# Side-chain replacements in a nanobody against FliT

The target was FliT from Enterobacterales, a small helical chaperone involved in flagellar assembly. The nanobody's site lay mainly along its helices, on a largely hydrophobic surface with charged residues at the margins.

Target sequence: MYGLPPLLQAYHQVLALSERMRDLAQQEQWEALIALEVDYLTAVSNTAQLMSPSEPTPAQQNQLRQIIQQILGNEAEVKKQLQARMDELRQLIGNGNRQQALSHAYGQFTGEILLPGEHL

Starting nanobody (VHH) sequence: QLQLVESGGGLVQPGGSLRLSCEASGFPFDLLDMGWYRQAPGKQRELVAFISTDGSTTYADSVKGRFTISRDNAKNTVYLQMNSLRPEDTAIYYCAARLPLLGSNKLYWGKGTPVTVSS

In silico complex, binder last:
């Protein structure tokens, strides 16, 4: 906690969760991946609440950039793996319950192209 | 922390043009999706144009072909070129920013810049 701004710490938590999700997706542990989603979304929400009034230093901005870029890379990998699994299931079993659960998680990761603020 | 400052609004005749600018500070700009919204008196705020971090754009149907959104990451600035302006475009125009993480729907807003289109 001390020595690192709370916002950077919150993004480090998001990064850690995104790495776990990437690993679960690569290991095809889909039920565990879906179960982790709530923790991930909670961690992301926390970063919005911690948008501090303090202006970050150039070094802190670079740290934010690097952490966020890694998170986005992990999200992209999870999205890729989920899409591949959804395509496989669609080919084999159609709209079963498992496909429905993965489709919901996929929607979270793809975020249907919705303009900012349309769900508010 | 993240601050968005709009400029370039004003009074213009129908058929005229304006270029809005929004300068961002306090957060890595190249990580932000950017957009322009507008709100006419007594109406809900609506999306006008949106530009993602990769440069992909989306426009409201009412402005397609007349408005162009662009960004200059070196200047931490997003622009809205508004051509062929109509009285119906009269509104306060707001710059908005969003970090495109999964589940992040929070928008960060500027204070707005008024645009009036009248003869």
């Amino acid at each position: 906690m001390y020595g690192l701004p709370p916002l950077l710490q919150a993004y480090h938590q998001v990064l850690a969760l995104s790495e776990r999700m990437r690993d679960l997706a690569q290991q095809e542990q889909w039920e565990a991946l879906i179960a982790l989603e709530v923790d991930y979304l909670t961690a992301v929400s926390n970063t919005a609440q911690l948008m501090s009034p303090s202006e970050p230093t150039p070094a802190q901005q670079n740290q934010l950039r690097q952490i966020i870029q890694q998170i986005l890379g992990n999200e992209a990998e999870v999205k890729k793996q989920l899409q591949a699994r959804m395509d496989e299931l669609r080919q084999l079993i159609g709209n079963g319950n498992r496909q429905q659960a993965l489709s919901h998680a996929y929607g979270q990761f793809t975020g249907e192209i919705l303009l900012p603020g349309e769900h508010l | 922390q993240l601050q968005l400052v709009e400029s370039g609004g004003g009074l213009v005749q129908p058929g005229g043009s304006l270029r809005l600018s929004c300068e961002a500070s306090g957060f890595p700009f190249d990580l932000l999706d950017m957009g322009w919204y507008r709100q006419a008196p007594g109406k809900q705020r609506e999306l006008v144009a949106f530009i993602s971090t990769d440069g992909s754009t989306t426009y409201a149907d009412s402005v397609k072909g007349r408005f162009t959104i662009s960004r200059d990451n070196a200047k931490n600035t997003v622009y809205l070129q508004m051509n062929s302006l109509r009285p119906e475009d009269t509104a306060i125009y707001y710059c908005a920013a969003r970090l495109p993480l999964l589940g992040s729907n929070k928008l960060y807003w500027g204070k707005g810049t008024p645009v009036t289109v009248s003869s």

Residues are numbered sequentially along each chain, without an antibody numbering scheme. All structures and binding effects described here came from computation, and none was measured.

At the start, the binder's CDR1 placed Phe27, Pro28 and Leu31 against a patch formed by target Met51, Gln61, Arg65 and Ile68, while its Asp30 made a salt bridge with target Arg65. In CDR3, Leu99 and Leu101 covered target Tyr11, Val44, Ile68, Ile71 and Leu72, and Leu102 reached the region around target Tyr40. Each design was built from and compared with the best one so far, called the template.

## Design 1: L102R

Replacing CDR3 Leu102 with arginine was predicted to be beneficial. The leucine had rested against target Tyr40, Leu41, Gln108 and Phe109. Arginine kept the Tyr40 contact and a backbone hydrogen bond to target Glu75, and added a salt bridge with target Glu37. Its longer side chain probably suited a spot offering both aromatic surface and polar partners, although neighbouring contacts also rearranged. This design became the template.

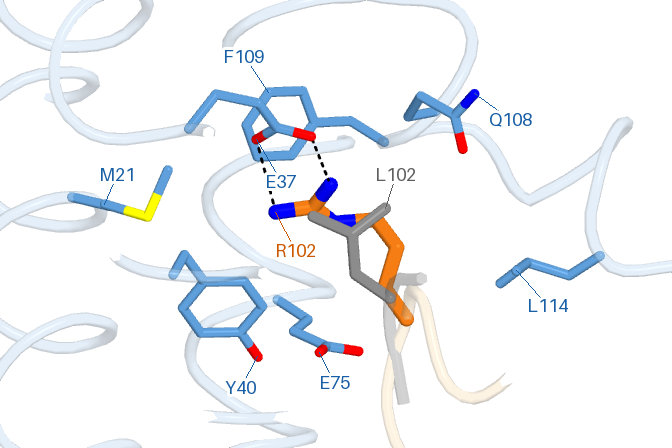
L102R near target Glu37, Tyr40 and Glu75, with the old side chain in gray, the new one in orange and target residues in blue. Only one of the repeated predictions is pictured each time, with dashes for its possible hydrogen bonds; the text counts only contacts that most of the models share.

## Design 2: L101E

With L101E in CDR3, the nanobody was predicted to bind more weakly. Leucine had nestled among target Tyr11, Val44, Ile71 and Leu72. Glutamate stayed against Tyr11 and Val44 and hydrogen-bonded to the tyrosine, but lost Ile71 and Leu72. The new bond probably could not repay the cost of placing a charge in hydrophobic surroundings. The template kept Leu101.

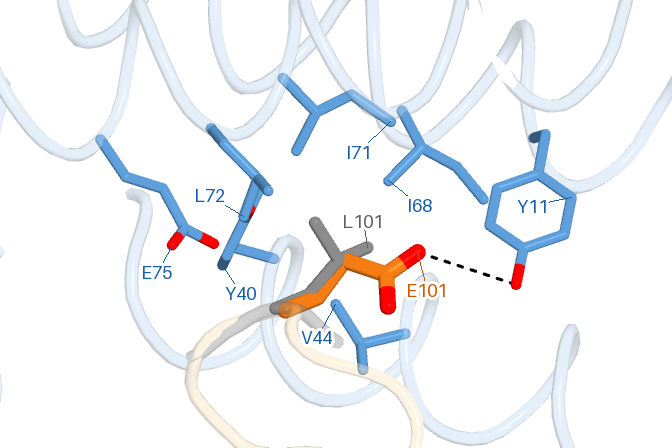
L101E among target Tyr11, Val44, Ile71 and Leu72.

## Design 3: G103A

G103A made the nanobody less likely to bind, by the model. This CDR3 glycine had only grazed target Leu41, whereas alanine settled against target Val44. The added contact did not explain the result. Glycine may have allowed a backbone shape that other residues adopt less easily, and it stayed in the template.

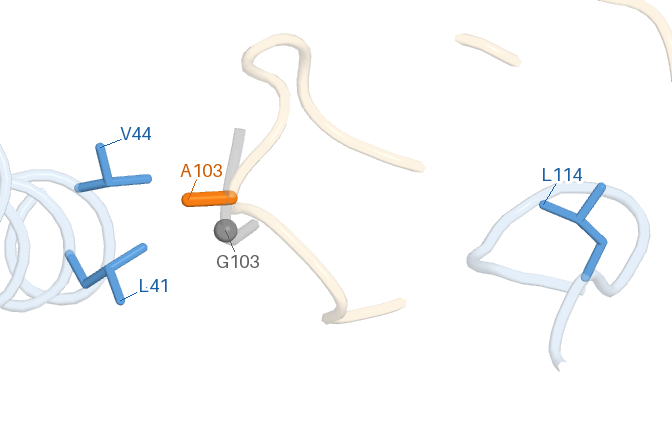
G103A beside target Leu41 and Val44.

## Design 4: L31R

The CDR1 replacement L31R was predicted to be strongly deleterious. Leucine had lain against target Arg65 and Ile68, but the variant could not be placed reliably on FliT, so its contacts were unknown. A positive charge beside Arg65, in place of hydrophobic cover for Ile68, was a plausible cause. The replacement was dropped.

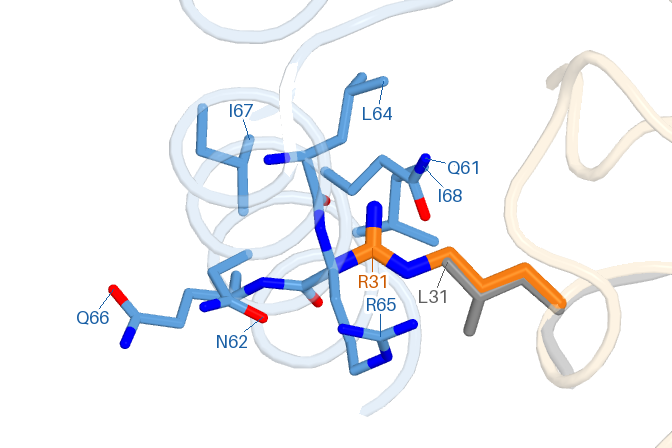
L31R, with the variant laid onto the template's pose, near target Gln61, Arg65 and Ile68.

## Design 5: L31I

L31I, at the same position, was predicted to be neutral. Isoleucine met target Arg65 and Ile68 as leucine had, while in CDR3 binder Leu99 took over contacts with target Tyr11 and Ile68 from its neighbours. Either branching pattern seemed acceptable in a nonpolar side chain of this size. The template retained Leu31.

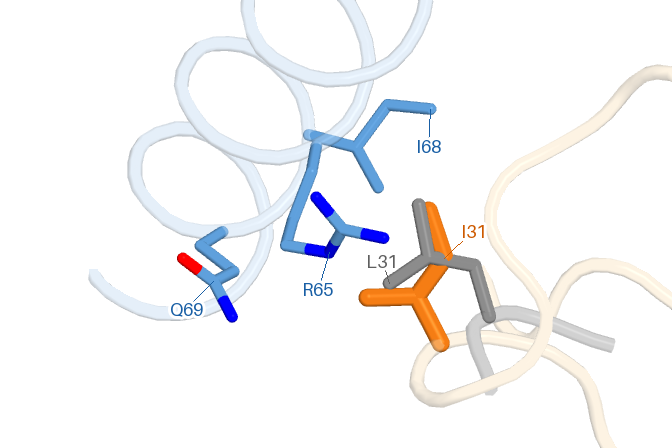
L31I alongside target Arg65, Ile68 and Gln69.

## Design 6: G103M

The G103M design was predicted to bind much more weakly. Where glycine had hardly reached target Leu41, methionine spread across target Tyr40, Leu41, Gln108 and Phe109. Binder Arg102 lost both its salt bridge with target Glu37 and its contact with Tyr40, and binder Leu101 left target Tyr11. The new side chain appeared to gain its contacts at its neighbours' expense, and it was not kept.

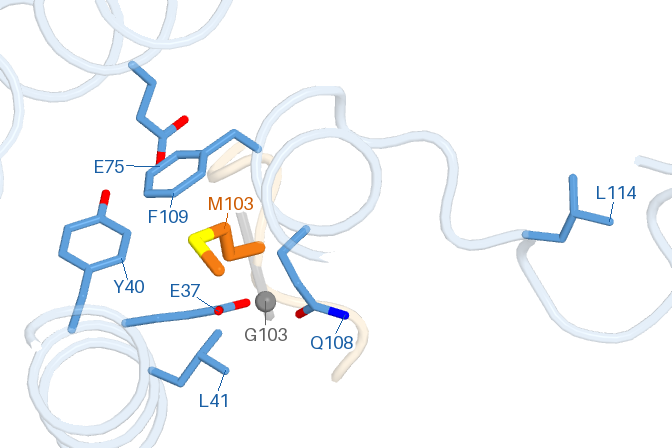
G103M with target Glu37, Tyr40, Leu41, Gln108 and Phe109.

## Design 7: R102H

By the model, R102H left the nanobody about as likely to bind. Histidine gave up the salt bridge with target Glu37 but preserved the contact with target Tyr40 and the backbone hydrogen bond to Glu75. It also lay against target Gln108, Phe109 and Thr110, hydrogen-bonding to the backbone of Gln108 and Phe109. These gains may have offset the lost charge pair. Arg102 remained in the template.

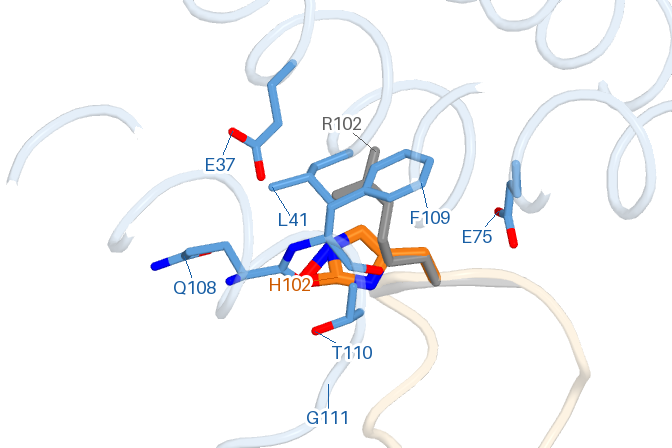
R102H near target Glu37, Glu75, Gln108, Phe109 and Thr110.

## Design 8: R102Y

Predicted binding was essentially unchanged by R102Y. Tyrosine exchanged the salt bridge for a hydrogen bond to target Glu37, leaned on target Glu37, Tyr40 and Leu41, and kept the backbone bond to Glu75. The pose shifted, bringing binder Pro28 and Leu99 back to contacts they had made at the start. A large polar ring could apparently stand in for the charge. The template did not change.

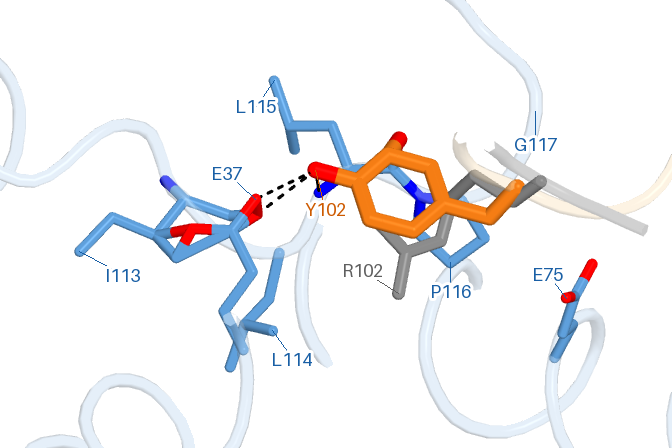
R102Y with target Glu37, Glu75 and the stretch from Ile113 to Gly117.

## Design 9: D30R

Reversing a CDR1 charge with D30R was predicted to be deleterious. Aspartate had paired with target Arg65, whereas arginine found no lasting partner. Binder Phe50 and Arg98 picked up target Leu115 and Pro116, respectively, but this seemingly did not make up for replacing an attractive pair with like charges. Asp30 was retained.

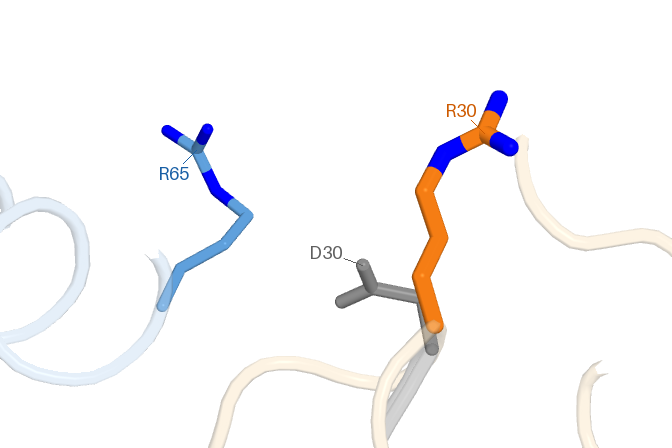
D30R opposite target Arg65.

## Design 10: D30E and R102F

Together, D30E and R102F were predicted to be neutral. Binder Glu30 preserved the salt bridge with target Arg65 and also lay along that residue. Binder Phe102 lost the bridge to target Glu37 but touched target Tyr40 and Phe109 and held the backbone bond to Glu75, in a shifted pose. Both replacements looked tolerable, although opposing effects could have cancelled. Neither was carried forward.

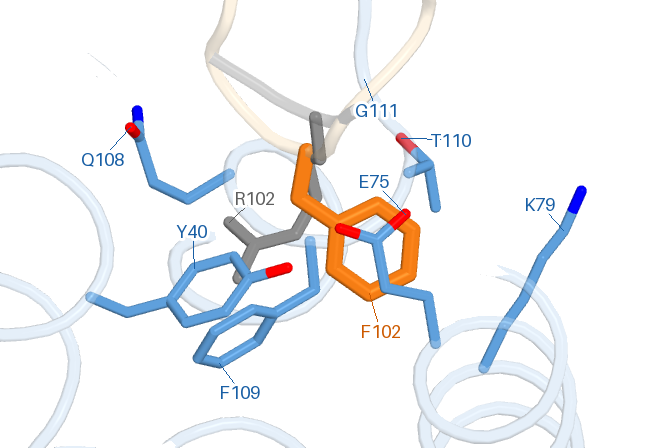
R102F beside target Tyr40, Glu75 and Phe109.

## Design 11: F27M

With F27M in CDR1, the nanobody was predicted to bind about as tightly as the template. Phenylalanine had sat against target Met51 and Ile68, while methionine only brushed target Tyr11, Gln61, Leu64 and Ile68. Nearby gains, including binder Pro28 with target Arg65 and binder Leu31 with target Gln69, may have compensated for the looser fit. Phe27 stayed.

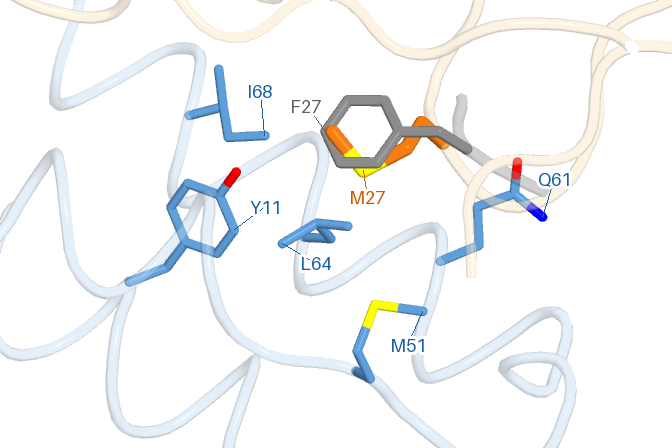
F27M among target Tyr11, Met51, Gln61, Leu64 and Ile68.

## Design 12: G103P and N105T

The CDR3 pair G103P and N105T made binding less likely, by the model. Proline pressed more fully on target Leu41 than glycine had, and binder position 105 made no persistent contact before or after. Binder Arg102 even gained a salt bridge with target Glu75, so the contacts did not account for the decline. Proline's restricted backbone was a possible cause, but this design did not isolate it. Both replacements were dropped.

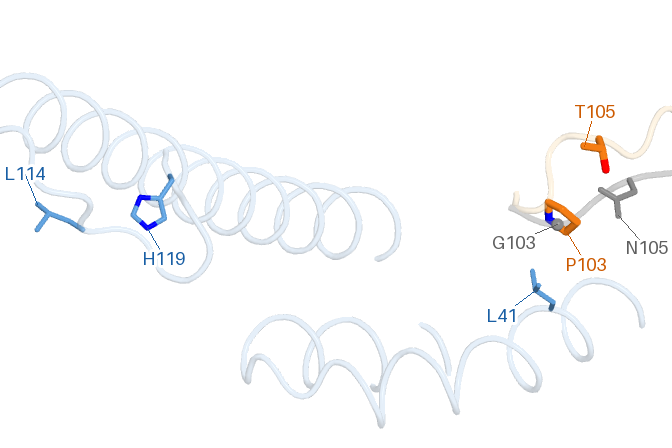
G103P and N105T with target Leu41, Leu114 and His119.

## Design 13: L99V and L101M

The CDR3 pair L99V and L101M gave a design predicted to bind more tightly. Binder Leu99 had contacted target Ala48 and Met51, whereas the smaller valine lightly touched target Tyr11 and Ile68. Binder Met101 kept target Tyr11, Val44 and Ile71 but released Leu72.

The pose shifted, with binder Gln1 forming a main-chain hydrogen bond to target Ser54, and binder Pro28 and Lys106 meeting target Arg65 and Ala48, respectively. A shorter side chain near a more flexible one may have let the whole nanobody seat better, though neither could be credited alone. Both entered the template.

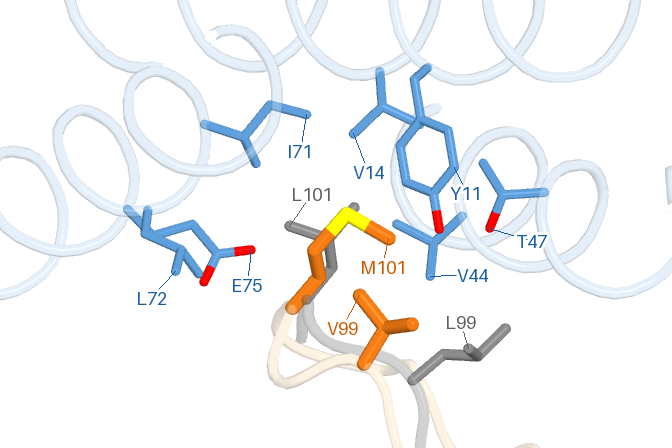
L101M and L99V near target Tyr11, Val44, Ile71 and Leu72.

## Design 14: T58N

In CDR2, T58N was predicted to be neutral. Neither threonine nor asparagine held a consistent target contact, which probably explained why exchanging these small polar residues mattered little. A main-chain hydrogen bond between binder Gln1 and target Ser52 disappeared without evident cost. The template kept Thr58.

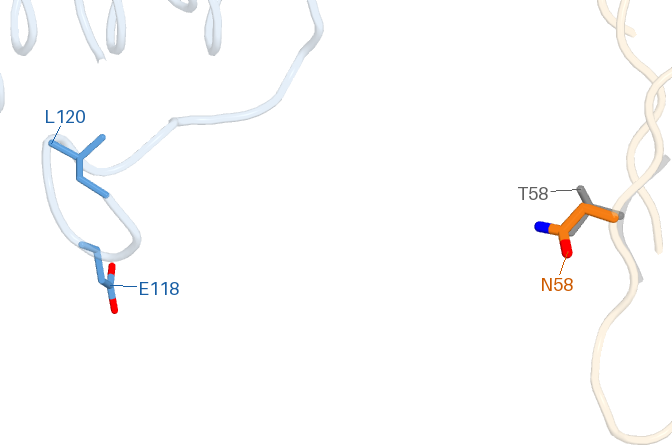
T58N with target Glu118 and Leu120.

## Design 15: S104N

S104N made the nanobody more likely to bind, by the model. This CDR3 serine had only skimmed target Val44, and the longer asparagine rested against it. Elsewhere, binder Thr58, Met101 and Leu107 gained target Leu115, Thr47 and Pro116, respectively. Binder Gln1 lost its bonds to target Ser52 and Ser54, and binder Tyr108 left target Met51. Closer packing around Val44 and the target's C-terminal tail probably outweighed those losses. Asn104 was carried forward.

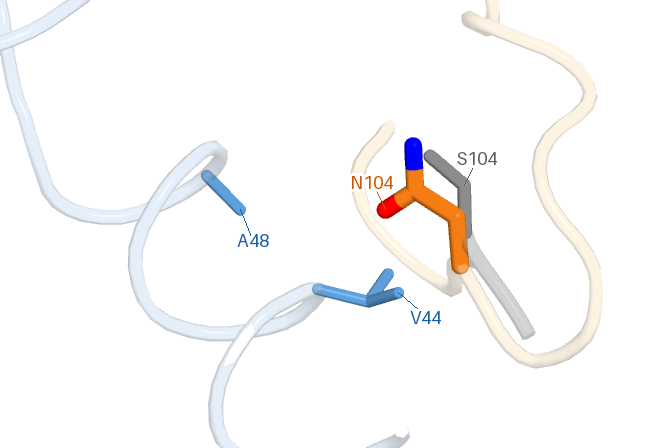
S104N beside target Val44 and Ala48.

## Design 16: M101W and K106V

Combining M101W and K106V in CDR3 was predicted to be highly deleterious. Tryptophan retained methionine's contacts with target Tyr11, Val44, Thr47 and Ile71 and added Val14, while valine met target Ala48 as lysine had. Farther away, binder Tyr37 lost its packing against target Pro116, and binder Leu47 and Thr58 parted from target Leu115. The bulky ring may have disturbed the wider fit, but removal of the lysine could also have been responsible. Neither replacement was kept.

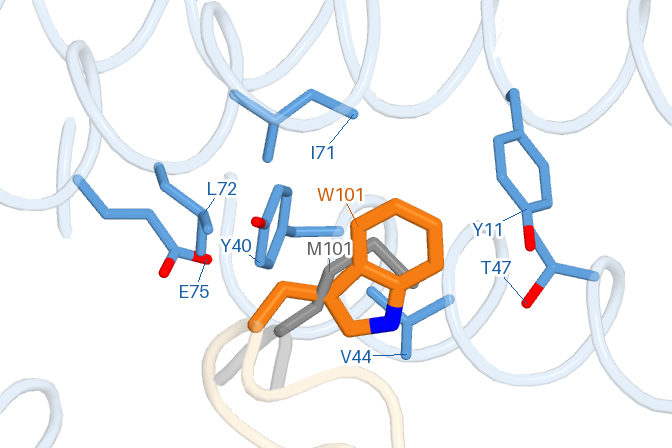
M101W among target Tyr11, Val44, Thr47 and Ile71.

## Design 17: V99W

With V99W, the nanobody was predicted to bind far more weakly. In the template, this CDR3 valine sat against target Ile68, but tryptophan lay on target Met51 instead. Despite gains elsewhere in CDR3, binder Phe27 lost target Tyr11 and Ile68, and binder Pro28 lost target Leu64. The large ring probably crowded CDR1 away from the patch that the loops shared. Val99 was retained.

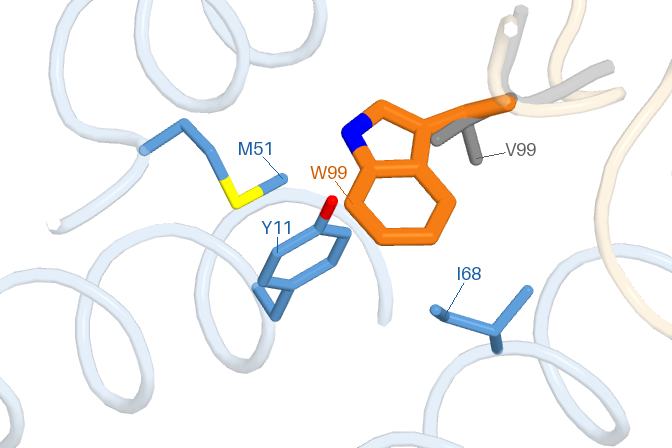
V99W near target Tyr11, Met51 and Ile68.

## Design 18: N105T

On its own, N105T was predicted to be neutral. The CDR3 asparagine had made only glancing contact with target Leu120, and threonine had no regular partner. Some contacts lapsed elsewhere, including that of binder Thr58 with target Leu115. The result pointed to proline as the likelier liability in design 12, although the template had since changed. Asn105 stayed.

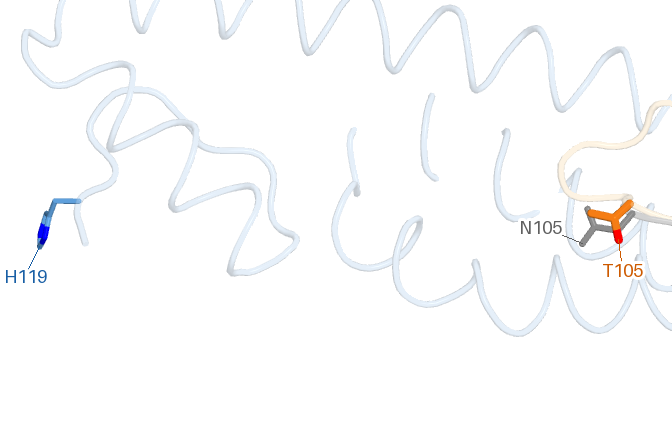
N105T with target His119.

## Design 19: G26K

The CDR1 replacement G26K left binding about equally likely, by the model. Glycine had been at the fringe of target Glu55, Pro56 and Gln61. Lysine formed a salt bridge with Glu55, lay against Pro56 and hydrogen-bonded to the backbone of target Ser54. However, binder Phe27 and Pro28 lost target Tyr11 and Leu64, respectively. Gains and losses may have balanced, particularly as water competes for polar groups at an interface's edge. The replacement was not adopted.

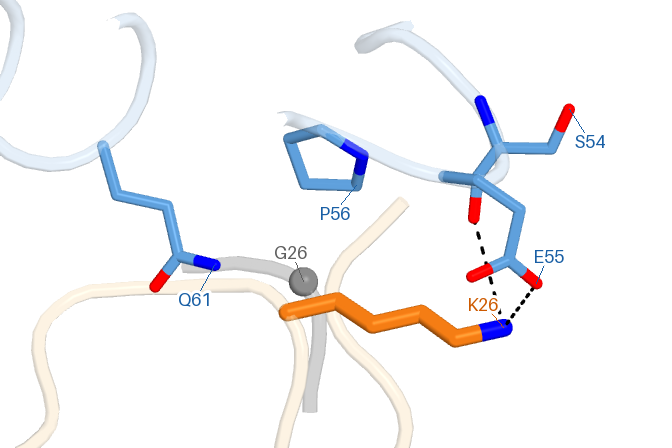
G26K alongside target Ser54, Glu55, Pro56 and Gln61.

## Final design: L99V, L101M, L102R and S104N

Design 15 was the best overall. It was predicted to bind much more tightly than the starting nanobody, and its interface was modelled with confidence.

Final sequence: QLQLVESGGGLVQPGGSLRLSCEASGFPFDLLDMGWYRQAPGKQRELVAFISTDGSTTYADSVKGRFTISRDNAKNTVYLQMNSLRPEDTAIYYCAARVPMRGNNKLYWGKGTPVTVSS

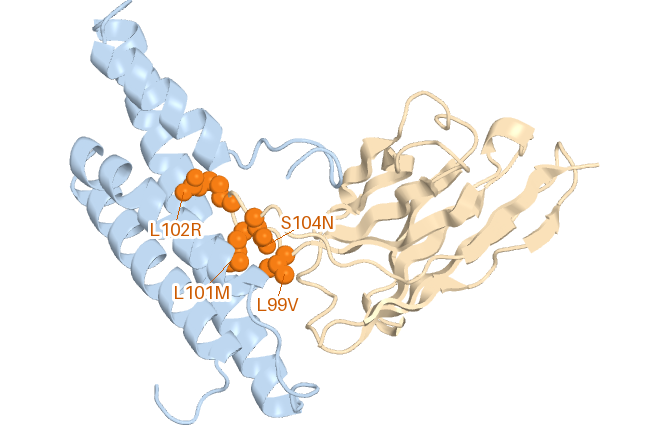
The whole final complex, with the target in pale blue, the binder in pale orange and the side chains from L99V, L101M, L102R and S104N as orange spheres.

## What FliT wanted from a binder

The predictions favored moderately sized hydrophobic side chains at the centre. Binder Phe27, Pro28, Leu31, Val99 and Met101 covered the helical surface around target Tyr11, Val44, Leu64, Ile68 and Ile71, with methionine tolerated at binder position 27 and isoleucine at 31. Beside target Val44, asparagine was preferred to serine at binder position 104. Binder Tyr37, Leu47, Phe50, Thr58, Arg98 and Leu107 met the target's tail, though their side-chain preferences went largely untested.

At the margins, the model favored an acid at binder position 30, facing target Arg65, and a long or aromatic residue at binder position 102, against target Tyr40. Arginine there paired with target Glu37, but histidine and tyrosine did about as well, as did phenylalanine alongside D30E. All kept the backbone hydrogen bond to target Glu75.

In the binder, the predictions disfavored arginine at 30 or 31, glutamate at 101, tryptophan at 99, and tryptophan at 101 combined with K106V. Every design that replaced Gly103 was also predicted to bind more weakly. Extra contacts at a replaced residue were a poor guide on their own, and the fit of the surrounding loops appeared to matter at least as much.